Biochemist: The target is a DUF4279 domain-containing protein: MSTLSVKFVASGEFNVKDFTSIAGVSPTRCIEKGERFSNKIPRISEKNRWEYSLPRDSSDIDLDQQVARLTSVFTPNEKAIARFKEECDITYTVLCYFGKSKDSPMPSVFLTSETLSSLSRLRFDIDVDIIEN

The starting binder is a nanobody, numbered sequentially along its chain: QVQLVESGGGLVQAGGSLRLSCAASGYTNDDYVFGWFRQAPGKEREGVAAMYLSSGTALYADSVKGRFTISRDKGKNTVYLQMDSLKPEDTATYYCAAEKPIYGDDEMLHWGQGTQVTVSS

Co-folded model of the target and the binder:
């Protein structure tokens, strides 16, 4: 069965609490530079990270709808979010990955112009990967 | 798609050494973290070593520090795990894995098929 995961990541040299304040949204995870991602693997974050994931049914593979839902969380403060990127060494990325089962069709990547417009106003890049399981 | 192929596993006596290789293809920049993982029968898969390609930073599990070294050969697109002073407890299937650091997940996105290491006493 194919799956889709979508999350937002702000990454770079910035104060994570300041970003929380200007975004008006609590992150689902923050990791400061030098902290471990988990105890399972010897990995650290080389940059400060601020993450947000919607509660999700992973079997919902509608990319446009999931990205639109994610961006709508940030839209109320889109000007402040865009300005913050100008003031800090920070990247904004919407990370999307499909988990494709071997027998299912290749997923297609489709985003409406409305969703693309929202990404642009927020200064959010989008990164889509497809991983066959 | 990123593809990873491990080699270099085998049978070795305790105290011996092996070097594992992970040939990697399908990516175009150094914005990846590579890891070596192992899984012994009846145990959970565990992370052994990781290397951030952009910075060259290497990290190790406590159980292998001082005995194992992760390295890369950029020209050959290959990541290595040098395993010295091997113990029977190091017996496992060893996997190479990779992902973009930006994902920050507990599990890597790309995995090799694994290579067996058996350390006899």
């Amino acid at each position: 069965m194919s799956t889709l995961s979508v999350k937002f990541v702000a990454s770079g040299e910035f104060n994570v609490k300041d970003f929380t304040s200007i975004a008006g949204v609590s992150p689902t995870r923050c990791i400061e530079k030098g902290e471990r991602f988990s105890n399972k693997i010897p990995r650290i974050s080389e940059k400060n990270r601020w993450e947000y994931s919607l509660p999700r049914d992973s079997s919902d593979i509608d990319l446009d709808q999931q990205v639109a839902r994610l961006t709508s969380v940030f839209t109320p403060n889109e000007k402040a979010i865009a300005r913050f990127k100008e003031e800090c060494d920070i990247t904004y990325t919407v990370l999307c990955y499909f988990g494709k089962s071997k027998d299912s069709p290749m997923p297609s990547v489709f985003l409406t112009s409305e969703t693309l417009s929202s990404l642009s106003r927020l200064r959010f890049d989008i990164d889509v990967d497809i991983i066959e399981n | 798609q990123v593809q990873l192929v491990e080699s270099g596993g085998g049978l070795v006596q305790a105290g011996g050494s092996l070097r594992l290789s992970c040939a990697a293809s399908g990516y175009t920049n150094d914005d990846y973290v590579f890891g070596w993982f192992r899984q012994a029968p009846g145990k959970e898969r565990e992370g052994v070593a990781a290397m951030y390609l952009s910075s060259g930073t290497a990290l190790y599990a406590d159980s292998v520090k001082g005995r194992f070294t992760i390295s890369r050969d950029k020209g050959k697109n290959t990541v290595y795990l040098q395993m010295d002073s091997l113990k029977p407890e190091d017996t496992a299937t060893y996997y190479c894995a990779a992902e973009k650091p930006i994902y920050g997940d507990d599990e890597m996105l790309h995995w090799g098929q694994g290579t067996q290491v058996t350390v006899s006493s």

Structural biologist: Every structure and outcome here is a computed prediction, with no binding measurements behind it.

Biochemist: What happens with glycine 104 to tyrosine and aspartate 106 to glutamine, in the binder's CDR3 loop?

Structural biologist: The design ranks lower. Originally, the Gly104 backbone hydrogen-bonds to target Arg29, while Asp106 grazes target Ser38 and Ile41. The variant cannot be placed reliably. The loop may need glycine's flexibility, but either substitution could be responsible.

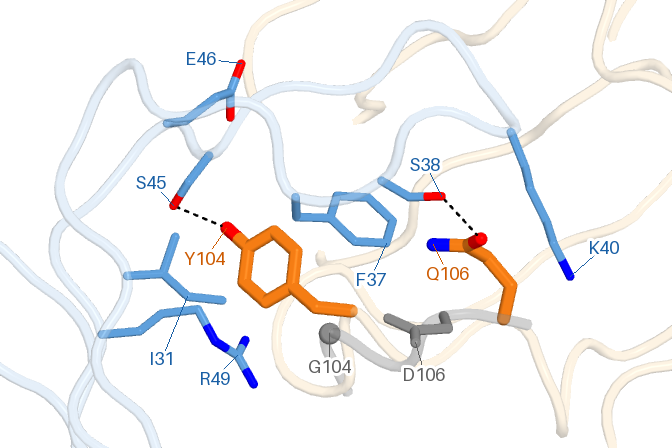
Glycine 104 to tyrosine and aspartate 106 to glutamine, with old side chains gray, new ones orange, and target residues including Ser38, Lys40 and Arg49 blue. Only one of the repeated predictions is pictured each time, with dashes for its possible hydrogen bonds; only those that persist from model to model count as bonds in the text.

Biochemist: And valine 33 to threonine in CDR1, with lysine 100 to isoleucine in CDR3?

Structural biologist: The modelled interface deteriorates. In the parent sequence, Val33 rests against target Arg43 and Lys100 forms a salt bridge with target Asp127. Isoleucine cannot supply that charge, which may be why no dependable binding geometry emerges.

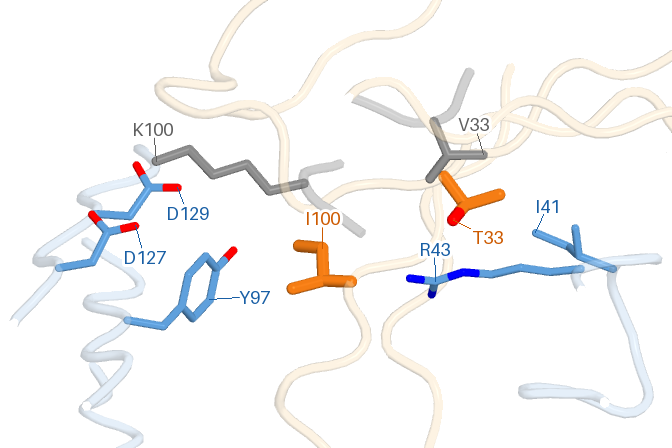
Valine 33 to threonine and lysine 100 to isoleucine, with target Arg43, Asp127 and Asp129.

Biochemist: What about tyrosine 52 to serine, in CDR2?

Structural biologist: It ranks higher and becomes the parent sequence. Tyr52 lies against target Glu46 and hydrogen-bonds to the backbone of target Ile44. Serine instead hydrogen-bonds to Glu46, suggesting that a small hydroxyl side chain suits this acidic neighbour.

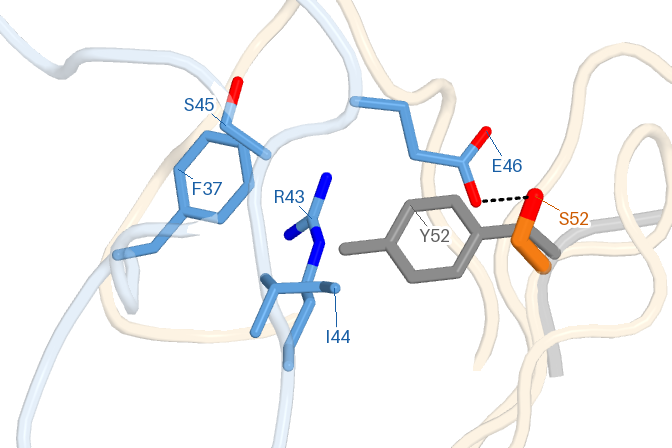
Tyrosine 52 to serine, with target Ile44 and Glu46.

Biochemist: How do glutamate 107 to tyrosine and methionine 108 to tyrosine fare in CDR3?

Structural biologist: They are predicted to diminish binding sharply. Beforehand, Glu107 has no stable partner and Met108 only brushes target Ile41 and Arg43. Those sparse contacts don't explain the loss, and the variant's placement is too uncertain to interpret.

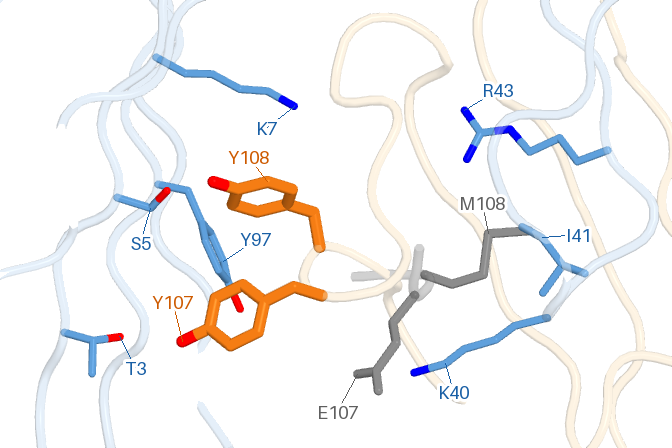
Glutamate 107 to tyrosine and methionine 108 to tyrosine, overlaid on the earlier pose with target Lys40, Ile41 and Arg43.

Biochemist: In the same loop, what about tyrosine 103 to leucine with leucine 109 to tyrosine?

Structural biologist: That design ranks far lower. Leu103 keeps the backbone hydrogen bonds to target Lys7 and Arg49 and the contact with target Leu95, but loses tyrosine's hydrogen bond to target Asp129. Position 109 still meets target Tyr97 and adds target Ile131. The missing hydroxyl at 103 is a plausible cause, though it isn't isolated.

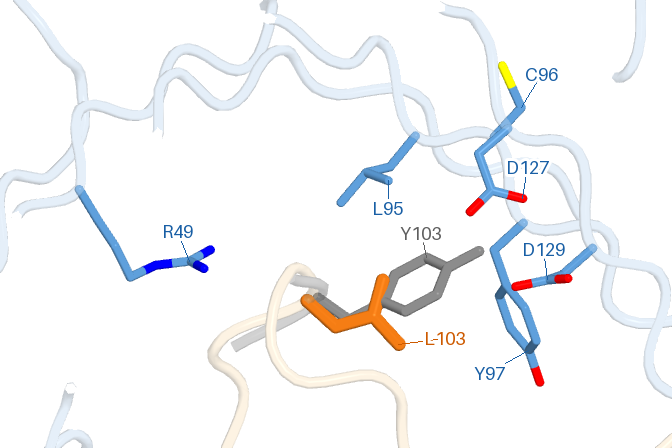
Tyrosine 103 to leucine, with target Arg49, Leu95 and Asp129.

Biochemist: And lysine 100 to arginine with methionine 108 to phenylalanine?

Structural biologist: The modelled interface improves, and both carry forward. Arg100 pairs with target Asp127 and Asp129, as lysine does in the parent sequence. Phe108 settles against target Ile41, which methionine hardly reaches. Binder Ala50 also gains contact with Ile41, and binder Asp105 forms a salt bridge with target Arg29. Better burial of the hydrophobic Ile41 may contribute, but the gain belongs to the pair.

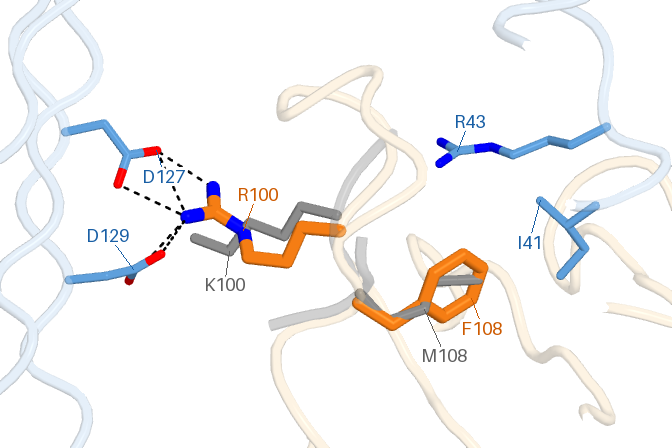
Lysine 100 to arginine and methionine 108 to phenylalanine, with target Ile41, Asp127 and Asp129.

Biochemist: What comes of serine 52 to threonine with glutamate 107 to aspartate?

Structural biologist: Together they are predicted to boost binding greatly, giving a new parent sequence. Ser52 by now only skims target Glu46, whereas threonine, with its extra methyl group, fits against it. Asp107 makes a salt bridge with target Lys40, where the longer glutamate holds nothing steadily.

Elsewhere, binder Asp106 gains contact with target Lys40 and a salt bridge with target Arg43, and binder Ile102 reaches target Thr93. Salt bridges from binder Glu99 to target Arg43 and binder Asp105 to target Arg29 disappear. CDR3 seems to resettle against the target's basic loop, though neither substitution can take sole credit.

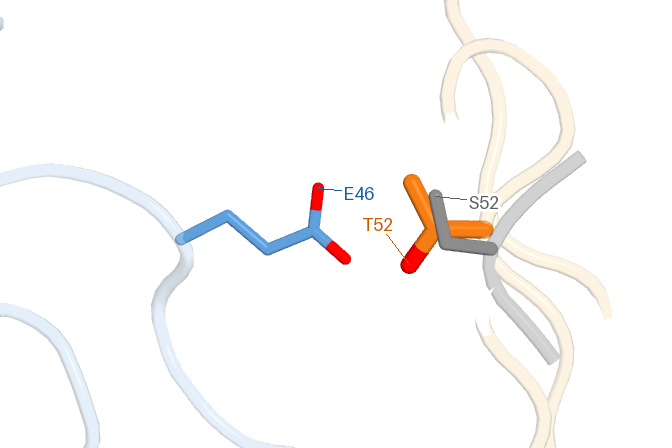
Serine 52 to threonine, with target Glu46.

Biochemist: What does phenylalanine 108 to serine do?

Structural biologist: The design ranks far lower. Phenylalanine covers target Ile41, and with serine the model finds no trustworthy arrangement of the complex. A small polar side chain probably cannot replace that hydrophobic contact.

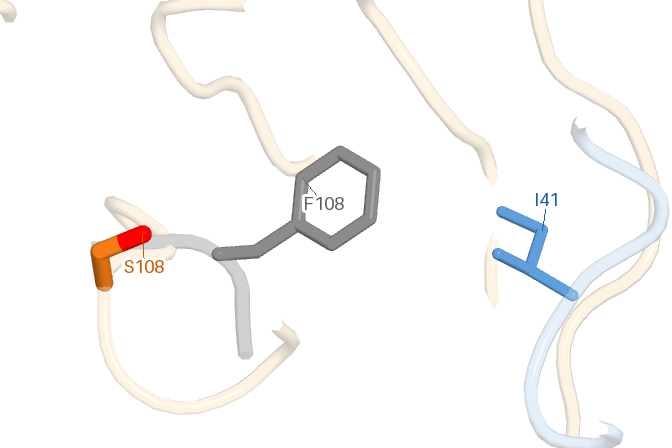
Phenylalanine 108 to serine, overlaid on the earlier pose with target Ile41.

Biochemist: How about arginine 100 to lysine with tyrosine 103 to lysine?

Structural biologist: Predicted binding diminishes. Lys100 preserves both salt bridges. Lys103 retains the backbone bond to target Lys7 and contact with target Tyr97, but gives up tyrosine's packing against target Leu95 and Asp129 and its hydrogen bond to the latter. Binder Ile102 also loses target Val9 and Thr93. A flexible chain may fill this surface less well than a ring.

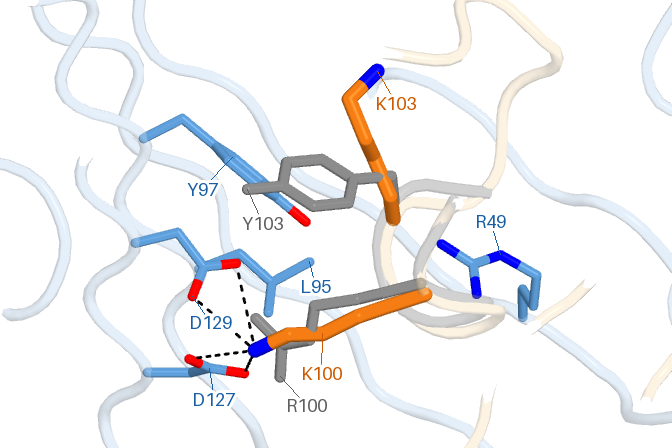
Arginine 100 to lysine and tyrosine 103 to lysine, with target Leu95, Tyr97, Asp127 and Asp129.

Biochemist: And isoleucine 102 to threonine, also in CDR3?

Structural biologist: The modelled interface deteriorates badly. Isoleucine spans Val9, Thr93 and Leu95 on the target's strands. Threonine reaches only Leu95, although the backbone bond to target Arg49 survives. This largely nonpolar patch appears to need the larger, more hydrophobic side chain.

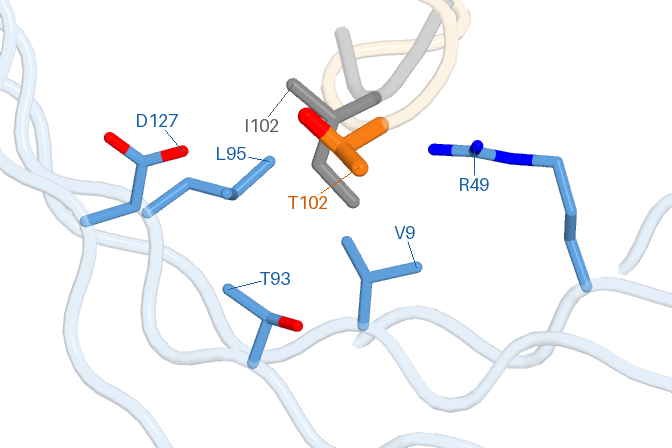
Isoleucine 102 to threonine, with target Val9, Thr93 and Leu95.

Biochemist: What about serine 55 to arginine in CDR2, with aspartate 106 to glutamate?

Structural biologist: This ranks far lower. Ser55 hydrogen-bonds to target Glu46, which arginine scarcely meets despite its complementary charge. Asp106 hydrogen-bonds to the backbone and side chain of target Ser38, nestles against target Lys40 and Ile41, and pairs with target Arg43. Glutamate keeps only glancing contacts. At both sites, fit may matter more than charge alone.

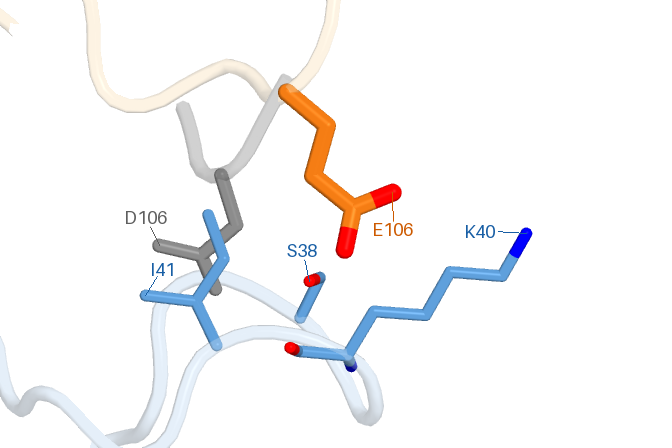
Aspartate 106 to glutamate, with the old binder overlaid on the new pose beside target Ser38, Lys40 and Ile41.

Biochemist: How does threonine 52 to tyrosine fare alongside arginine 100 to lysine?

Structural biologist: A large drop in binding is predicted. Tyr52 keeps contact with target Glu46 and adds hydrogen bonds to the target's Arg43 and Ile44 backbone, while Lys100 retains both salt bridges. However, binder Val33, Ile102 and Asp106 lose their packing against target Arg43, Thr93 and Ile41, respectively. The bulky ring may shift the binder, consistent with serine outranking tyrosine earlier, but other contacts form too, so the explanation is uncertain.

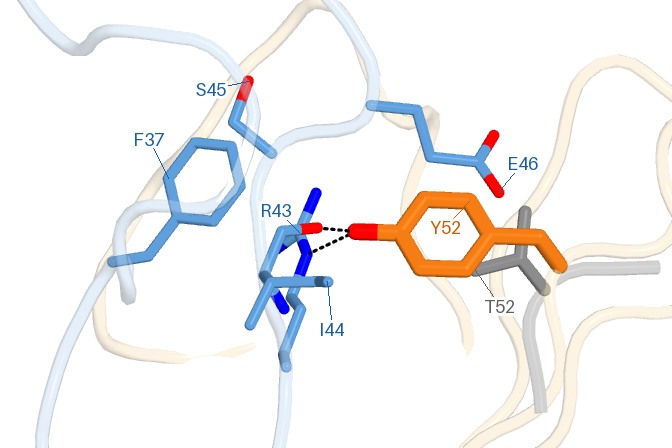
Threonine 52 to tyrosine, with target Arg43, Ile44 and Glu46.

Biochemist: And threonine 57 to leucine with leucine 59 to isoleucine, in CDR2?

Structural biologist: The design ranks well below the parent sequence. Position 57 trades a hydrogen bond to target Glu46 for contact with target Ile44, and binder Thr52 loses Glu46 too. Ile59 meets target Pro42, Arg43 and Ile44, as leucine does. The loosened hold on Glu46 seems the likelier cause.

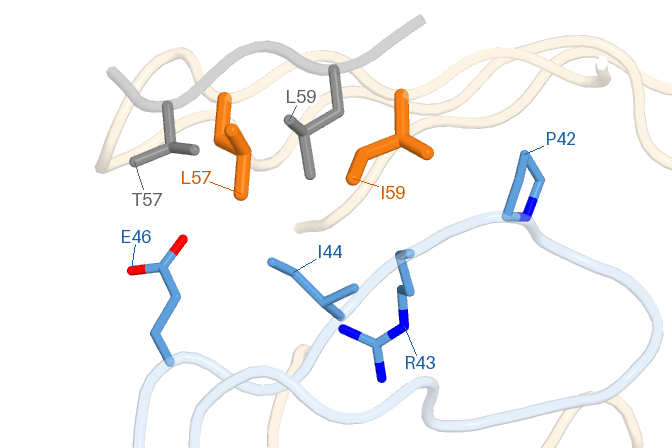
Threonine 57 to leucine and leucine 59 to isoleucine, with target Pro42, Arg43, Ile44 and Glu46.

Biochemist: What happens with aspartate 106 to threonine?

Structural biologist: It is predicted to diminish binding substantially. Threonine lies against target Phe37, Ser38 and Ile41, but lacks aspartate's hydrogen bonds to Ser38 and salt bridge with target Arg43. Binder Asp107 also loses its bridge to target Lys40. Packing apparently cannot replace this polar network.

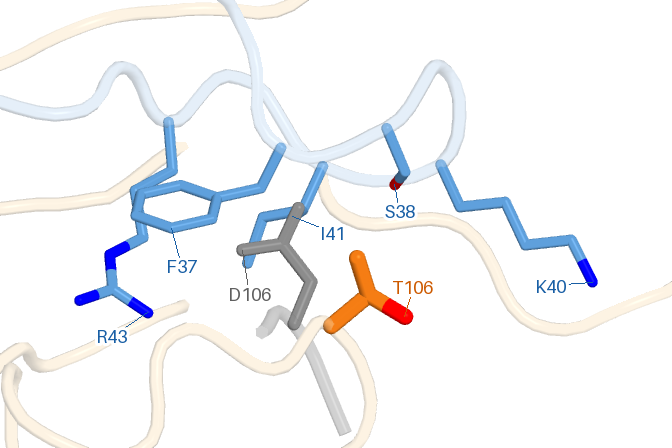
Aspartate 106 to threonine, with target Phe37, Ser38, Lys40, Ile41 and Arg43.

Biochemist: What about alanine 50 to valine in CDR2, with leucine 109 to aspartate?

Structural biologist: The modelled interface deteriorates markedly. Position 50 shifts from target Ile41 to target Pro42 and Arg43. Asp109 keeps leucine's contact with target Tyr97 and adds a hydrogen bond, yet binder Ile102 loses target Val9 and Thr93. Crowding by valine or the cost of partly burying a charge could be responsible.

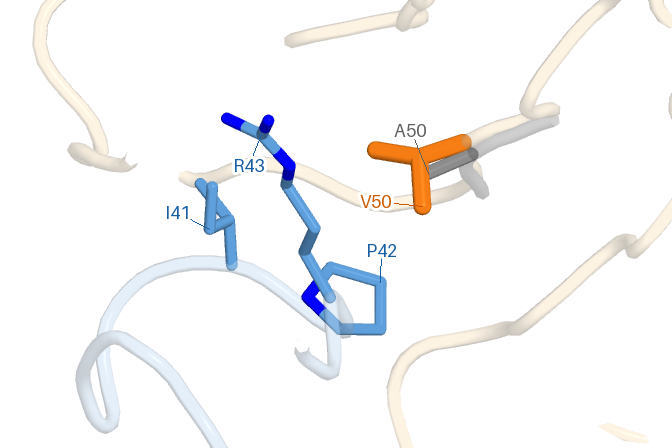
Alanine 50 to valine, with target Ile41, Pro42 and Arg43.

Biochemist: Which design ranks highest overall?

Structural biologist: The one combining tyrosine 52 to threonine, lysine 100 to arginine, glutamate 107 to aspartate and methionine 108 to phenylalanine. It ranks far higher than the start, and its interface is predicted with confidence.

Its sequence is: QVQLVESGGGLVQAGGSLRLSCAASGYTNDDYVFGWFRQAPGKEREGVAAMTLSSGTALYADSVKGRFTISRDKGKNTVYLQMDSLKPEDTATYYCAAERPIYGDDDFLHWGQGTQVTVSS

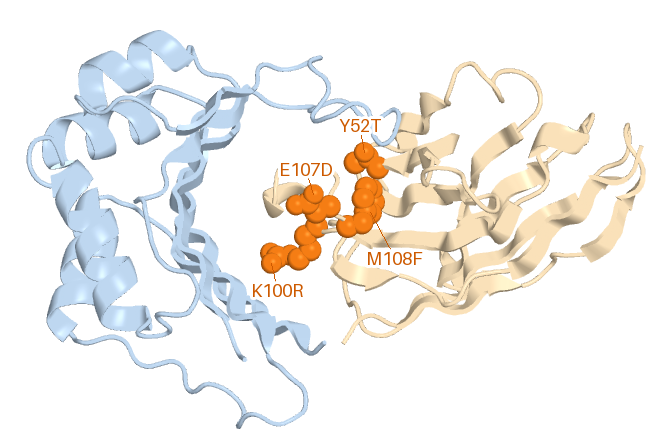
The final complex, with the target pale blue, the binder pale orange and side chains that differ from the start as orange spheres.

Biochemist: So what does this target want from a binder?

Structural biologist: Along the target's strands, the predictions favor hydrophobic Ile102 over target Val9, Thr93 and Leu95, and Tyr103 with its ring against target Leu95 and Tyr97 and a hydrogen bond to target Asp129. They also favor a positive charge at binder position 100, arginine in the best design, facing target Asp127 and Asp129.

Along the target's loop, they favor short acidic side chains at binder 106 and 107 for target Ser38, Lys40 and Arg43, phenylalanine at 108 against target Ile41, and small hydroxyl side chains at 52, 55 and 57 around target Glu46.

Single substitutions argue against tyrosine at binder 52, threonine at 102 or 106, and serine at 108. Paired substitutions suggest, less firmly, avoiding extra bulk at 50, 55, 57 and 104, and keeping the tyrosine at 103.